# A minibinder against a bacterial zinc ribbon domain-containing protein

The target is a bacterial zinc ribbon domain-containing protein.

Target sequence: MLKIPGFGNTQPLAGITATSRLMTDELKKYLLEQCRQWMLPEEIRALSRGGLTEHGEKTTREIAEKEKKETLTDFKIERMYGFNDPKTNELVNLGHEKMLSTIAQRLLERQGDSIVNKCTKCNKLTRTPNAKQCRHCGHDWH

Starting binder sequence: SEEEFERILELMRKNKPAFRRFVDRLAKEYGLSESARLGAKAAVDILEEDSAELAARVILHEIEKNRQ

The predicted pose of the binder on its target:
Amino acid sequence: MLKIPGFGNTQPLAGITATSRLMTDELKKYLLEQCRQWMLPEEIRALSRGGLTEHGEKTTREIAEKEKKETLTDFKIERMYGFNDPKTNELVNLGHEKMLSTIAQRLLERQGDSIVNKCTKCNKLTRTPNAKQCRHCGHDWH
Amino acid sequence: SEEEFERILELMRKNKPAFRRFVDRLAKEYGLSESARLGAKAAVDILEEDSAELAARVILHEIEKNRQ
């Protein structure tokens, strides 16, 4: 049986051979940018929190106080950011880069290749899961 | 500014694809971090209509802080 060269070593090449969780930066970006509709709520909330700077929870609550929102303010904050949701916090506490990789990998594992839309002519990722024409070579597959 | 808030709120309520493109333009022009760019888009994906004003305020505030 032929073993794949580079398994378990430190080779830096186009990392197809380096790790069991190979995901190109292009595919990762595609999943996070274009496939959010298939994410779980805690995954979307974790991404949403990645937009907050240090002390983002405090700042969010201060803004809410200034808006003089009614008793639903805590509910709205929780729905959007999940500050008290263990599932959301588990993802956020991984650190930003690992959080993104984890969400993208989980998404691919749940949905499979069906959400990965590639041009059949040039094999490059399309812009969106629903694209019917390649942005690189113009191939059309309606 | 209140004009920026009103524009962001209108996009978030009525034209989320345009809001997402606006965020991408801000990132190109002013160097927003990837986390700020993706976070703003994710927030608009999960928000409910009754939260749009709060979300618009928070997103604008964090975008402005990340631009510095």

All structures and outcomes below are predictions from a structural model, plausible but not verified by measurement.

## The binding face of helices 3 and 4

The first variant combines K41Y in binder helix 3 with R57Y, V58I and E62Y in helix 4. Originally, K41 and R57 form salt bridges with target E33 and E67 respectively, V58 rests against target T60, I63 and Y81, and E62 hydrogen-bonds to target T53. Given these mutations, the variant is expected to fall far short of the starting design in binding. It has no reliable bound arrangement, perhaps because three charged partners of the target become bulky aromatics at once.

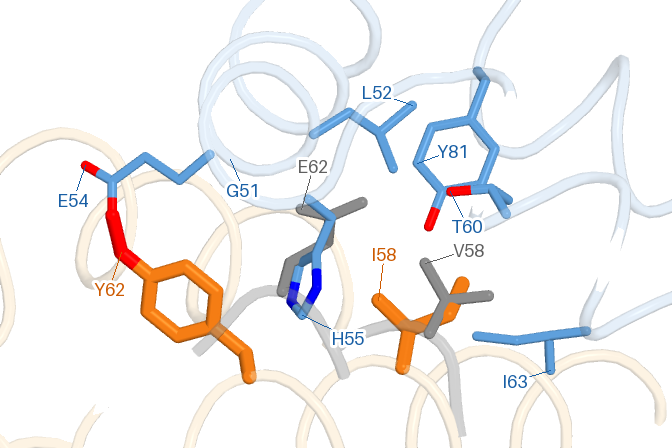
Binder mutations E62Y and V58I are shown near target L52, T60, I63 and Y81, with old side chains in gray, new ones in orange and target residues in blue. Only one of the repeated predictions is pictured each time, with dashes for its possible hydrogen bonds; only those that persist from model to model count as bonds in the text.

The next variant carries K41D, S51Q, E53Q and K65N. Binder K41 pairs with target E33, while in helix 4, S51 touches target K76, E53 lies near the like-charged target E67, and K65 hydrogen-bonds to target T53. Predicted affinity stands far below that of the starting design. The binder cannot be placed with confidence; an acid facing target E33 is a plausible cause, though it is not tested alone.

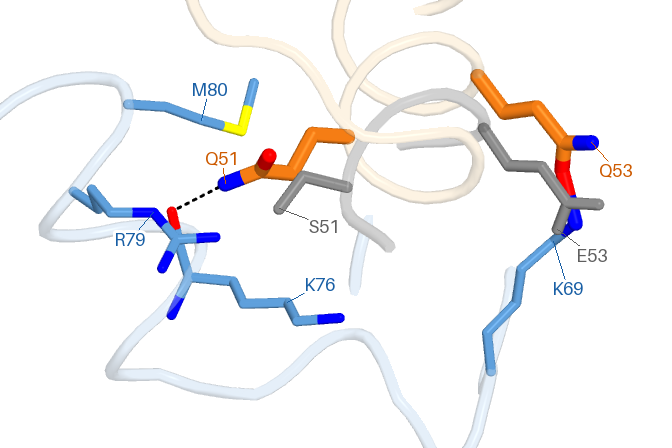
Binder mutations S51Q and E53Q are shown with target K69, K76, R79 and M80.

A36F, I46S, E48D and L54F span both helices and the loop between them. Binder A36 grazes target G50 and G51, I46 lies against target I44 and M80, E48 meets target R79, and L54 meets target A64. This variant is predicted to bind less tightly than the starting design, which remains the best design so far. F36 contacts both glycines, D48 forms a salt bridge with target R79, and F54 spreads over target T60, I63, A64, I77 and M80. S46, however, hardly reaches target I44, and this loss of hydrophobic contact may outweigh the gains.

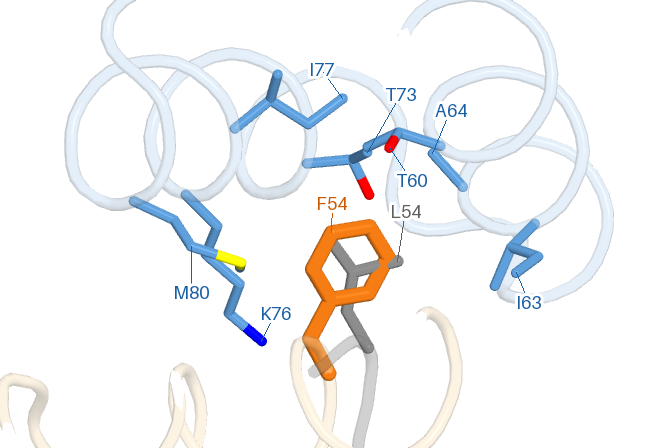
Binder mutation L54F is shown among target T60, I63, A64, I77 and M80.

## The helix 2 edge and the central contacts

R20Y replaces an arginine in binder helix 2 that sits close to another positive residue, target R36. Given this mutation, the variant is expected to surpass the starting design in binding, and Y20 is carried forward. The tyrosine only brushes target R36, against which binder K41 now also settles. The benefit probably comes more from relieving repulsion than from contact made by the ring.

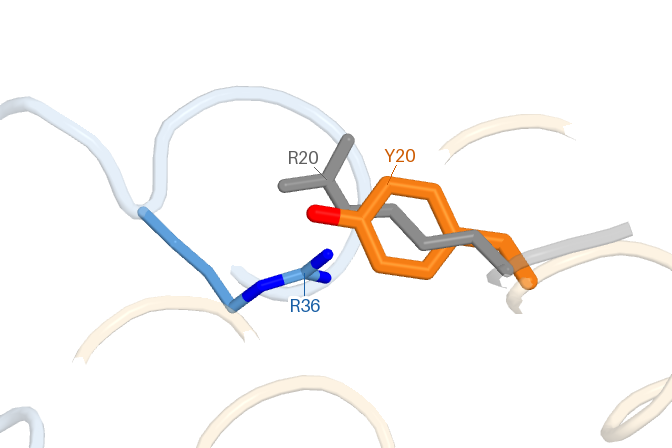
Binder mutation R20Y is shown beside target R36.

On this new background come L38Y, A55L, R57H and E62V. Binder L38 contacts target L47, A55 grazes target M80, R57 pairs with target E67, and E62 engages target L52 and T53. Computed affinity lies far below that of the best design so far. Y38 reaches target L32, E33 and L100, but L55 finds no lasting partner, H57 touches target E67 without a salt bridge, and V62 retains only target L52. The lost polar interactions along helix 4 may account for the decline.

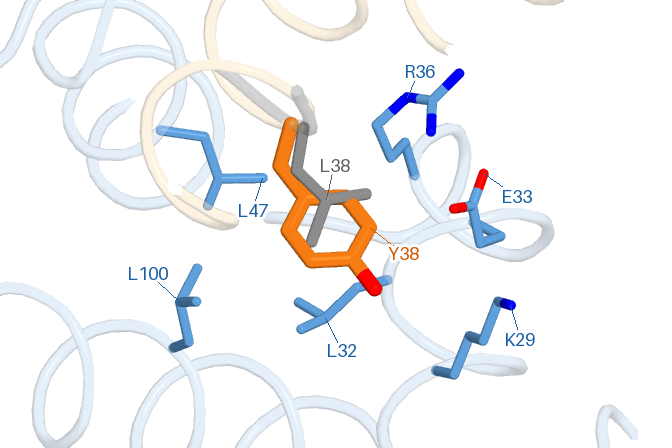
Binder mutation L38Y is shown among target L32, E33, L47 and L100.

## The end of helix 4 and other sites

E49D, E62Q, I63V and K65E all fall in helix 4. Binder E49 and I63 have no persistent target contact, whereas E62 and K65 both hydrogen-bond to target T53. The variant is modelled as binding less tightly than the best design so far. D49 and V63 remain out of contact, Q62 bonds instead to the backbone of target G51, and E65 only skims target T53. A weaker hold on that threonine is the likely cost.

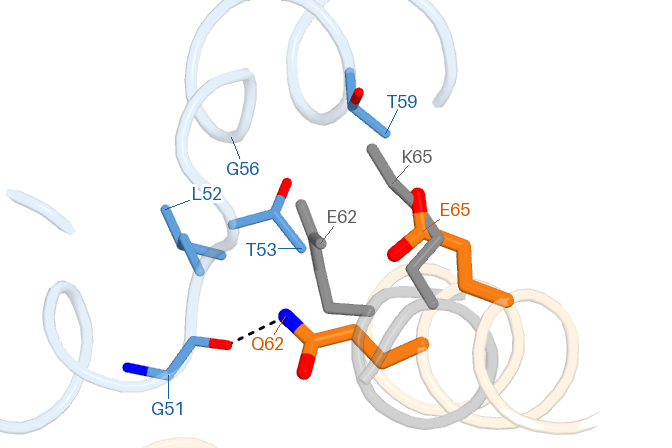
Binder mutations E62Q and K65E are shown near target G51, L52 and T53.

E10S alters a helix 1 residue that does not engage the target. With this mutation, the variant is expected to roughly equal the best design so far, and it is not retained. S10 is likewise out of contact, which suggests that this charge matters little to binding.

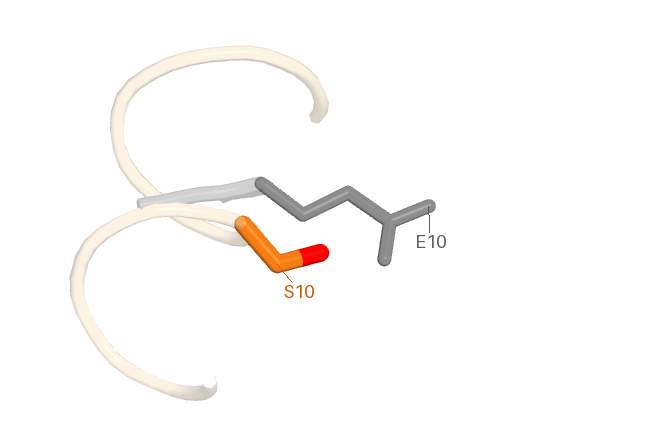
Binder mutation E10S is shown, with no target residue near enough to draw.

Another variant joins I46Y and S51M to E62Q and K65E. Binder I46 contacts target I44, R45 and M80, S51 touches target K76 and hydrogen-bonds to target R79, and E62 and K65 hold target T53. Predicted affinity stands about level with that of the best design so far, which stays unchanged. Y46 keeps only target I44 and the bonds to target T53 disappear, but M51 lies against target L72, K76, I77 and M80. The flexible methionine may offset the losses, although its contribution is not isolated.

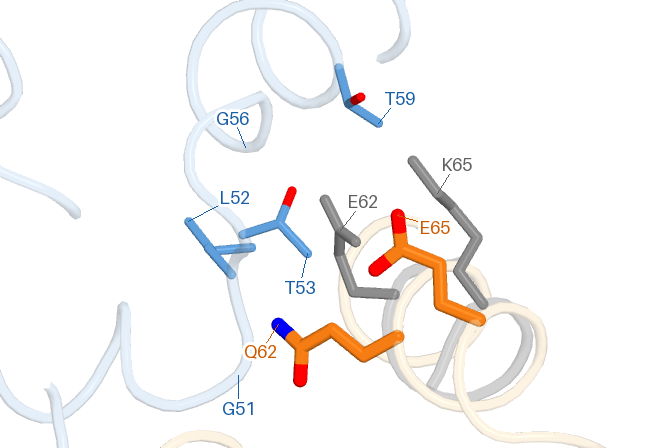
Binder mutations E62Q and K65E are shown with target G51, L52, T53 and T59.

D45Y and E48Y in the loop are next combined with V58L and E62Y. Binder D45 forms a salt bridge with target R36, E48 leans on target R79, V58 contacts target T60, I63 and Y81, and E62 bonds to target T53. This variant is predicted to bind far less tightly than the best design so far. No dependable complex emerges, so the cause is uncertain, but exchanging three acids for large rings plausibly spoils both charge pairing and fit.

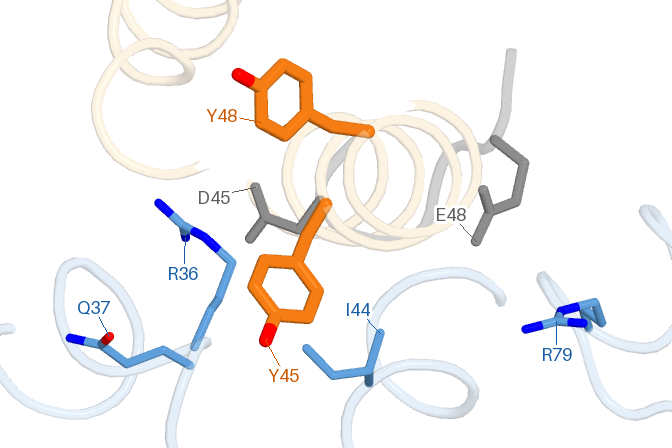
Binder mutations D45Y and E48Y are shown with target R36, Q37, I44 and R79.

E62Q alone removes the charge from the side chain that rests on target L52 and hydrogen-bonds to target T53, including its backbone. Given this mutation, the variant is expected to fall far short of the best design so far. Q62 makes only glancing contact with target G51 and T53, and binder V58 parts from target T60 and Y81. The carboxylate, a stronger hydrogen-bond acceptor than the amide, may help seat helix 4. The milder outcomes of the earlier Q62 variants suggest that accompanying mutations can compensate.

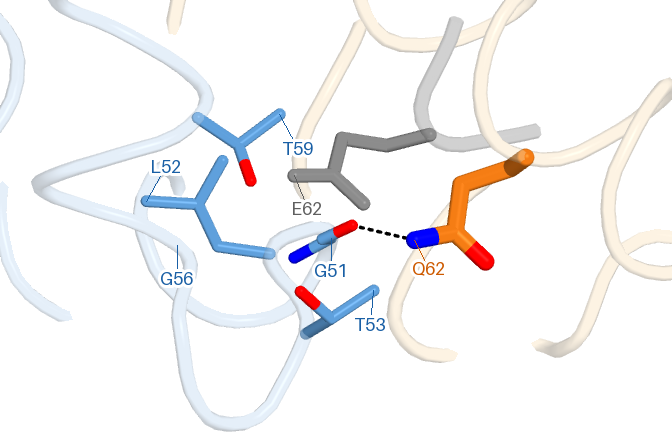
Binder mutation E62Q is shown near target G51, L52 and T53.

R37D, D50L, E62K and K65D reverse three charges and remove another. Binder R37 pairs with target E33, D50 contacts target K76 and pairs with target R79, and E62 and K65 bond to target T53. Modelled affinity falls far below that of the best design so far. The binder's position becomes uncertain, possibly because polar interactions are disturbed at three separate sites.

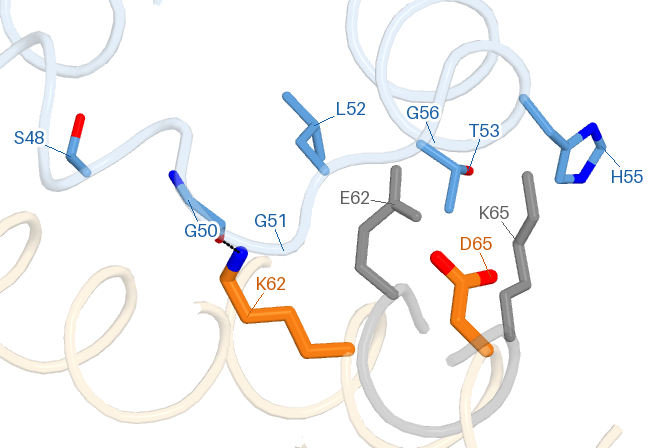
Binder mutations E62K and K65D are shown with target G50, G51, L52 and T53.

## The start of helix 4 and accompanying positions

E53L replaces the binder glutamate that lies near target E67. The variant is predicted to bind far less tightly than the best design so far. L53 makes no stable target contact, while binder D50 loses its salt bridge with target R79 and binder K65 releases target T53. Removing a like charge is evidently not sufficient here. Leucine may suit these charged surroundings poorly, but the local contacts do not explain so large a loss.

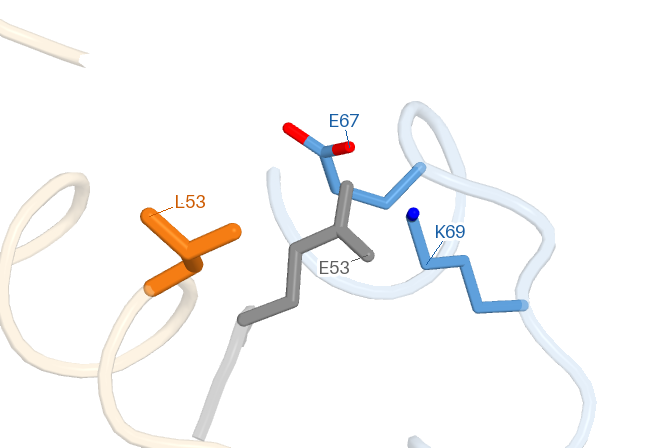
Binder mutation E53L is shown with target E67 and K69.

S51F puts an aromatic ring in place of the serine that touches target K76 and hydrogen-bonds to target R79. With this mutation, binding is expected to be far weaker than in the best design so far. F51 contacts target K76, I77 and M80, but binder positions 50 and 51 both lose their polar links to target R79, and binder L54 leaves target M80. Since methionine reaches the same patch in a variant with no net loss, the rigid ring may be crowding its neighbours.

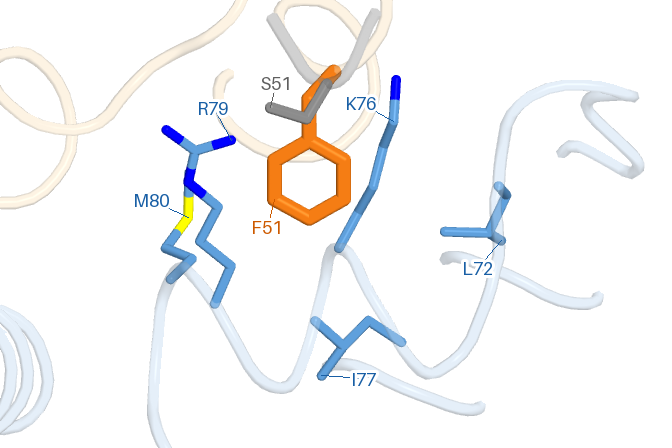
Binder mutation S51F is shown among target K76, I77, R79 and M80.

M12A, E34D, A43P and E62Q are spread over three helices. Binder M12 and E34 lack regular target partners, A43 grazes target S48 and Y81, and E62 bonds to target T53. Computed affinity stands far below that of the best design so far. A12 and D34 stay out of contact, P43 meets target S48 and M80, and Q62 touches target T53 without hydrogen bonds. E62Q could suffice to explain the loss, and proline may also strain helix 3.

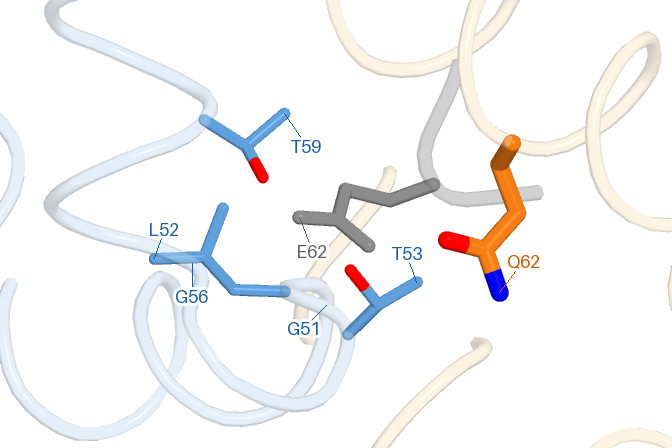
Binder mutation E62Q is shown alongside target L52, T53, G56 and T59.

A43S, S51E, E53R and I59L follow. Binder A43 lightly contacts target S48 and Y81, S51 engages target K76 and R79, E53 faces target E67, and I59 has no consistent partner. This variant is predicted to bind more tightly than the best design so far, and all four mutations are carried forward. E51 forms a salt bridge with target R79 and rests on target K76 and M80. R53 pairs with target E67, despite lying against the positive target K69. S43 contacts the target only faintly and L59 not steadily, so the new charge pairs are the likeliest explanation, although neither is tested alone.

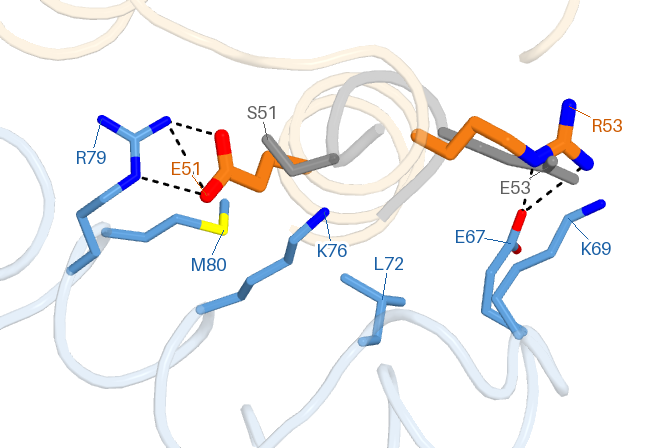
Binder mutations S51E and E53R are shown with target E67, K69, K76, R79 and M80.

## Helices 1 and 2 behind the interface

M12A, now on its own, shortens a helix 1 side chain with no sustained target contact. Given this mutation, the variant is expected to fall far short of the best design so far. A12 also stays clear of the target, but contacts shift elsewhere, with binder Y20 leaving target R36 and binder L38 leaving target E33. Direct contacts offer no explanation; methionine may support the binder's own fold.

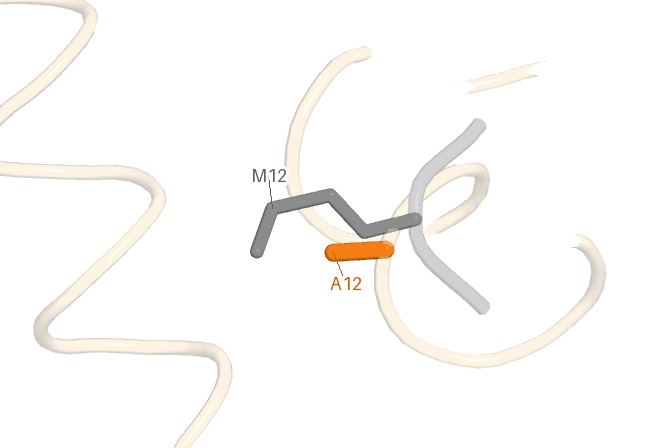
Binder mutation M12A is shown, with no target residue within drawing range.

K28A removes a helix 2 lysine that also has no steady partner on the target. Predicted affinity stands below that of the best design so far. A28 gains no contact, while binder Y20 separates from target R36 and binder S35 loses its bond to the backbone of target L47. The effect appears indirect, and its cause is unclear.

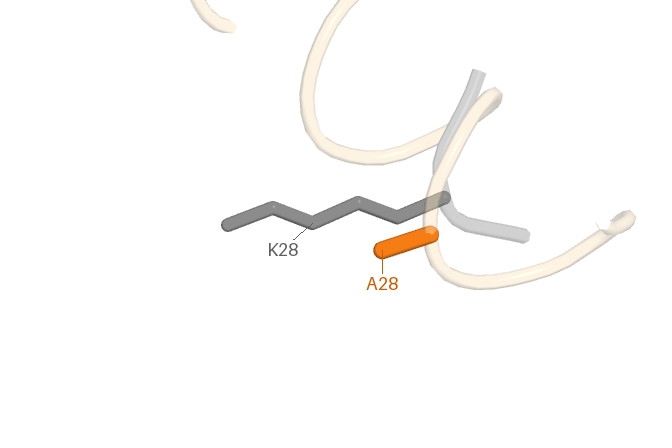
Binder mutation K28A is shown, with no target residue close enough to include.

## The interface as a whole

The best design overall carries R20Y, A43S, S51E, E53R and I59L, and is predicted to bind far more tightly than the starting design.

Final binder sequence: SEEEFERILELMRKNKPAFYRFVDRLAKEYGLSESARLGAKASVDILEEDEARLAARVLLHEIEKNRQ

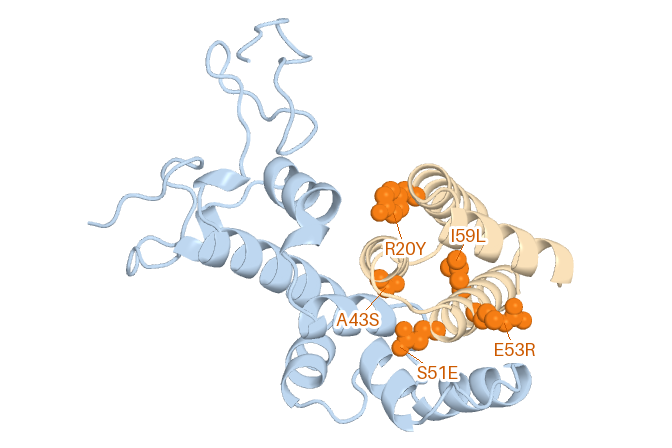
The final complex is shown with the target in pale blue, the binder in pale orange and the side chains that differ from the start as orange spheres.

The predictions favor a hydrophobic centre bordered by matched charges. In the centre, binder L38 covers target L32 and L47, binder I46 and L47 meet target I44 and M80, and binder L54 contacts target I63, A64, L72 and M80. Around it, the favored pattern has basic side chains at binder positions 37 and 41 facing target E33, and at 53 and 57 facing target E67. Acids at binder positions 48, 50 and 51 complement target K76 and R79, and neutral tyrosine is preferred to arginine at position 20, beside target R36.

The predictions also favor keeping glutamate at binder position 62, although the final complex shows it only against target L52, without the earlier bonds to target T53. They disfavor phenylalanine at binder position 51, leucine at 53, and exchanging several charged contacts for aromatics or opposite charges at once. They likewise disfavor trimming binder M12 or K28 to alanine, even though neither makes a lasting contact with the target.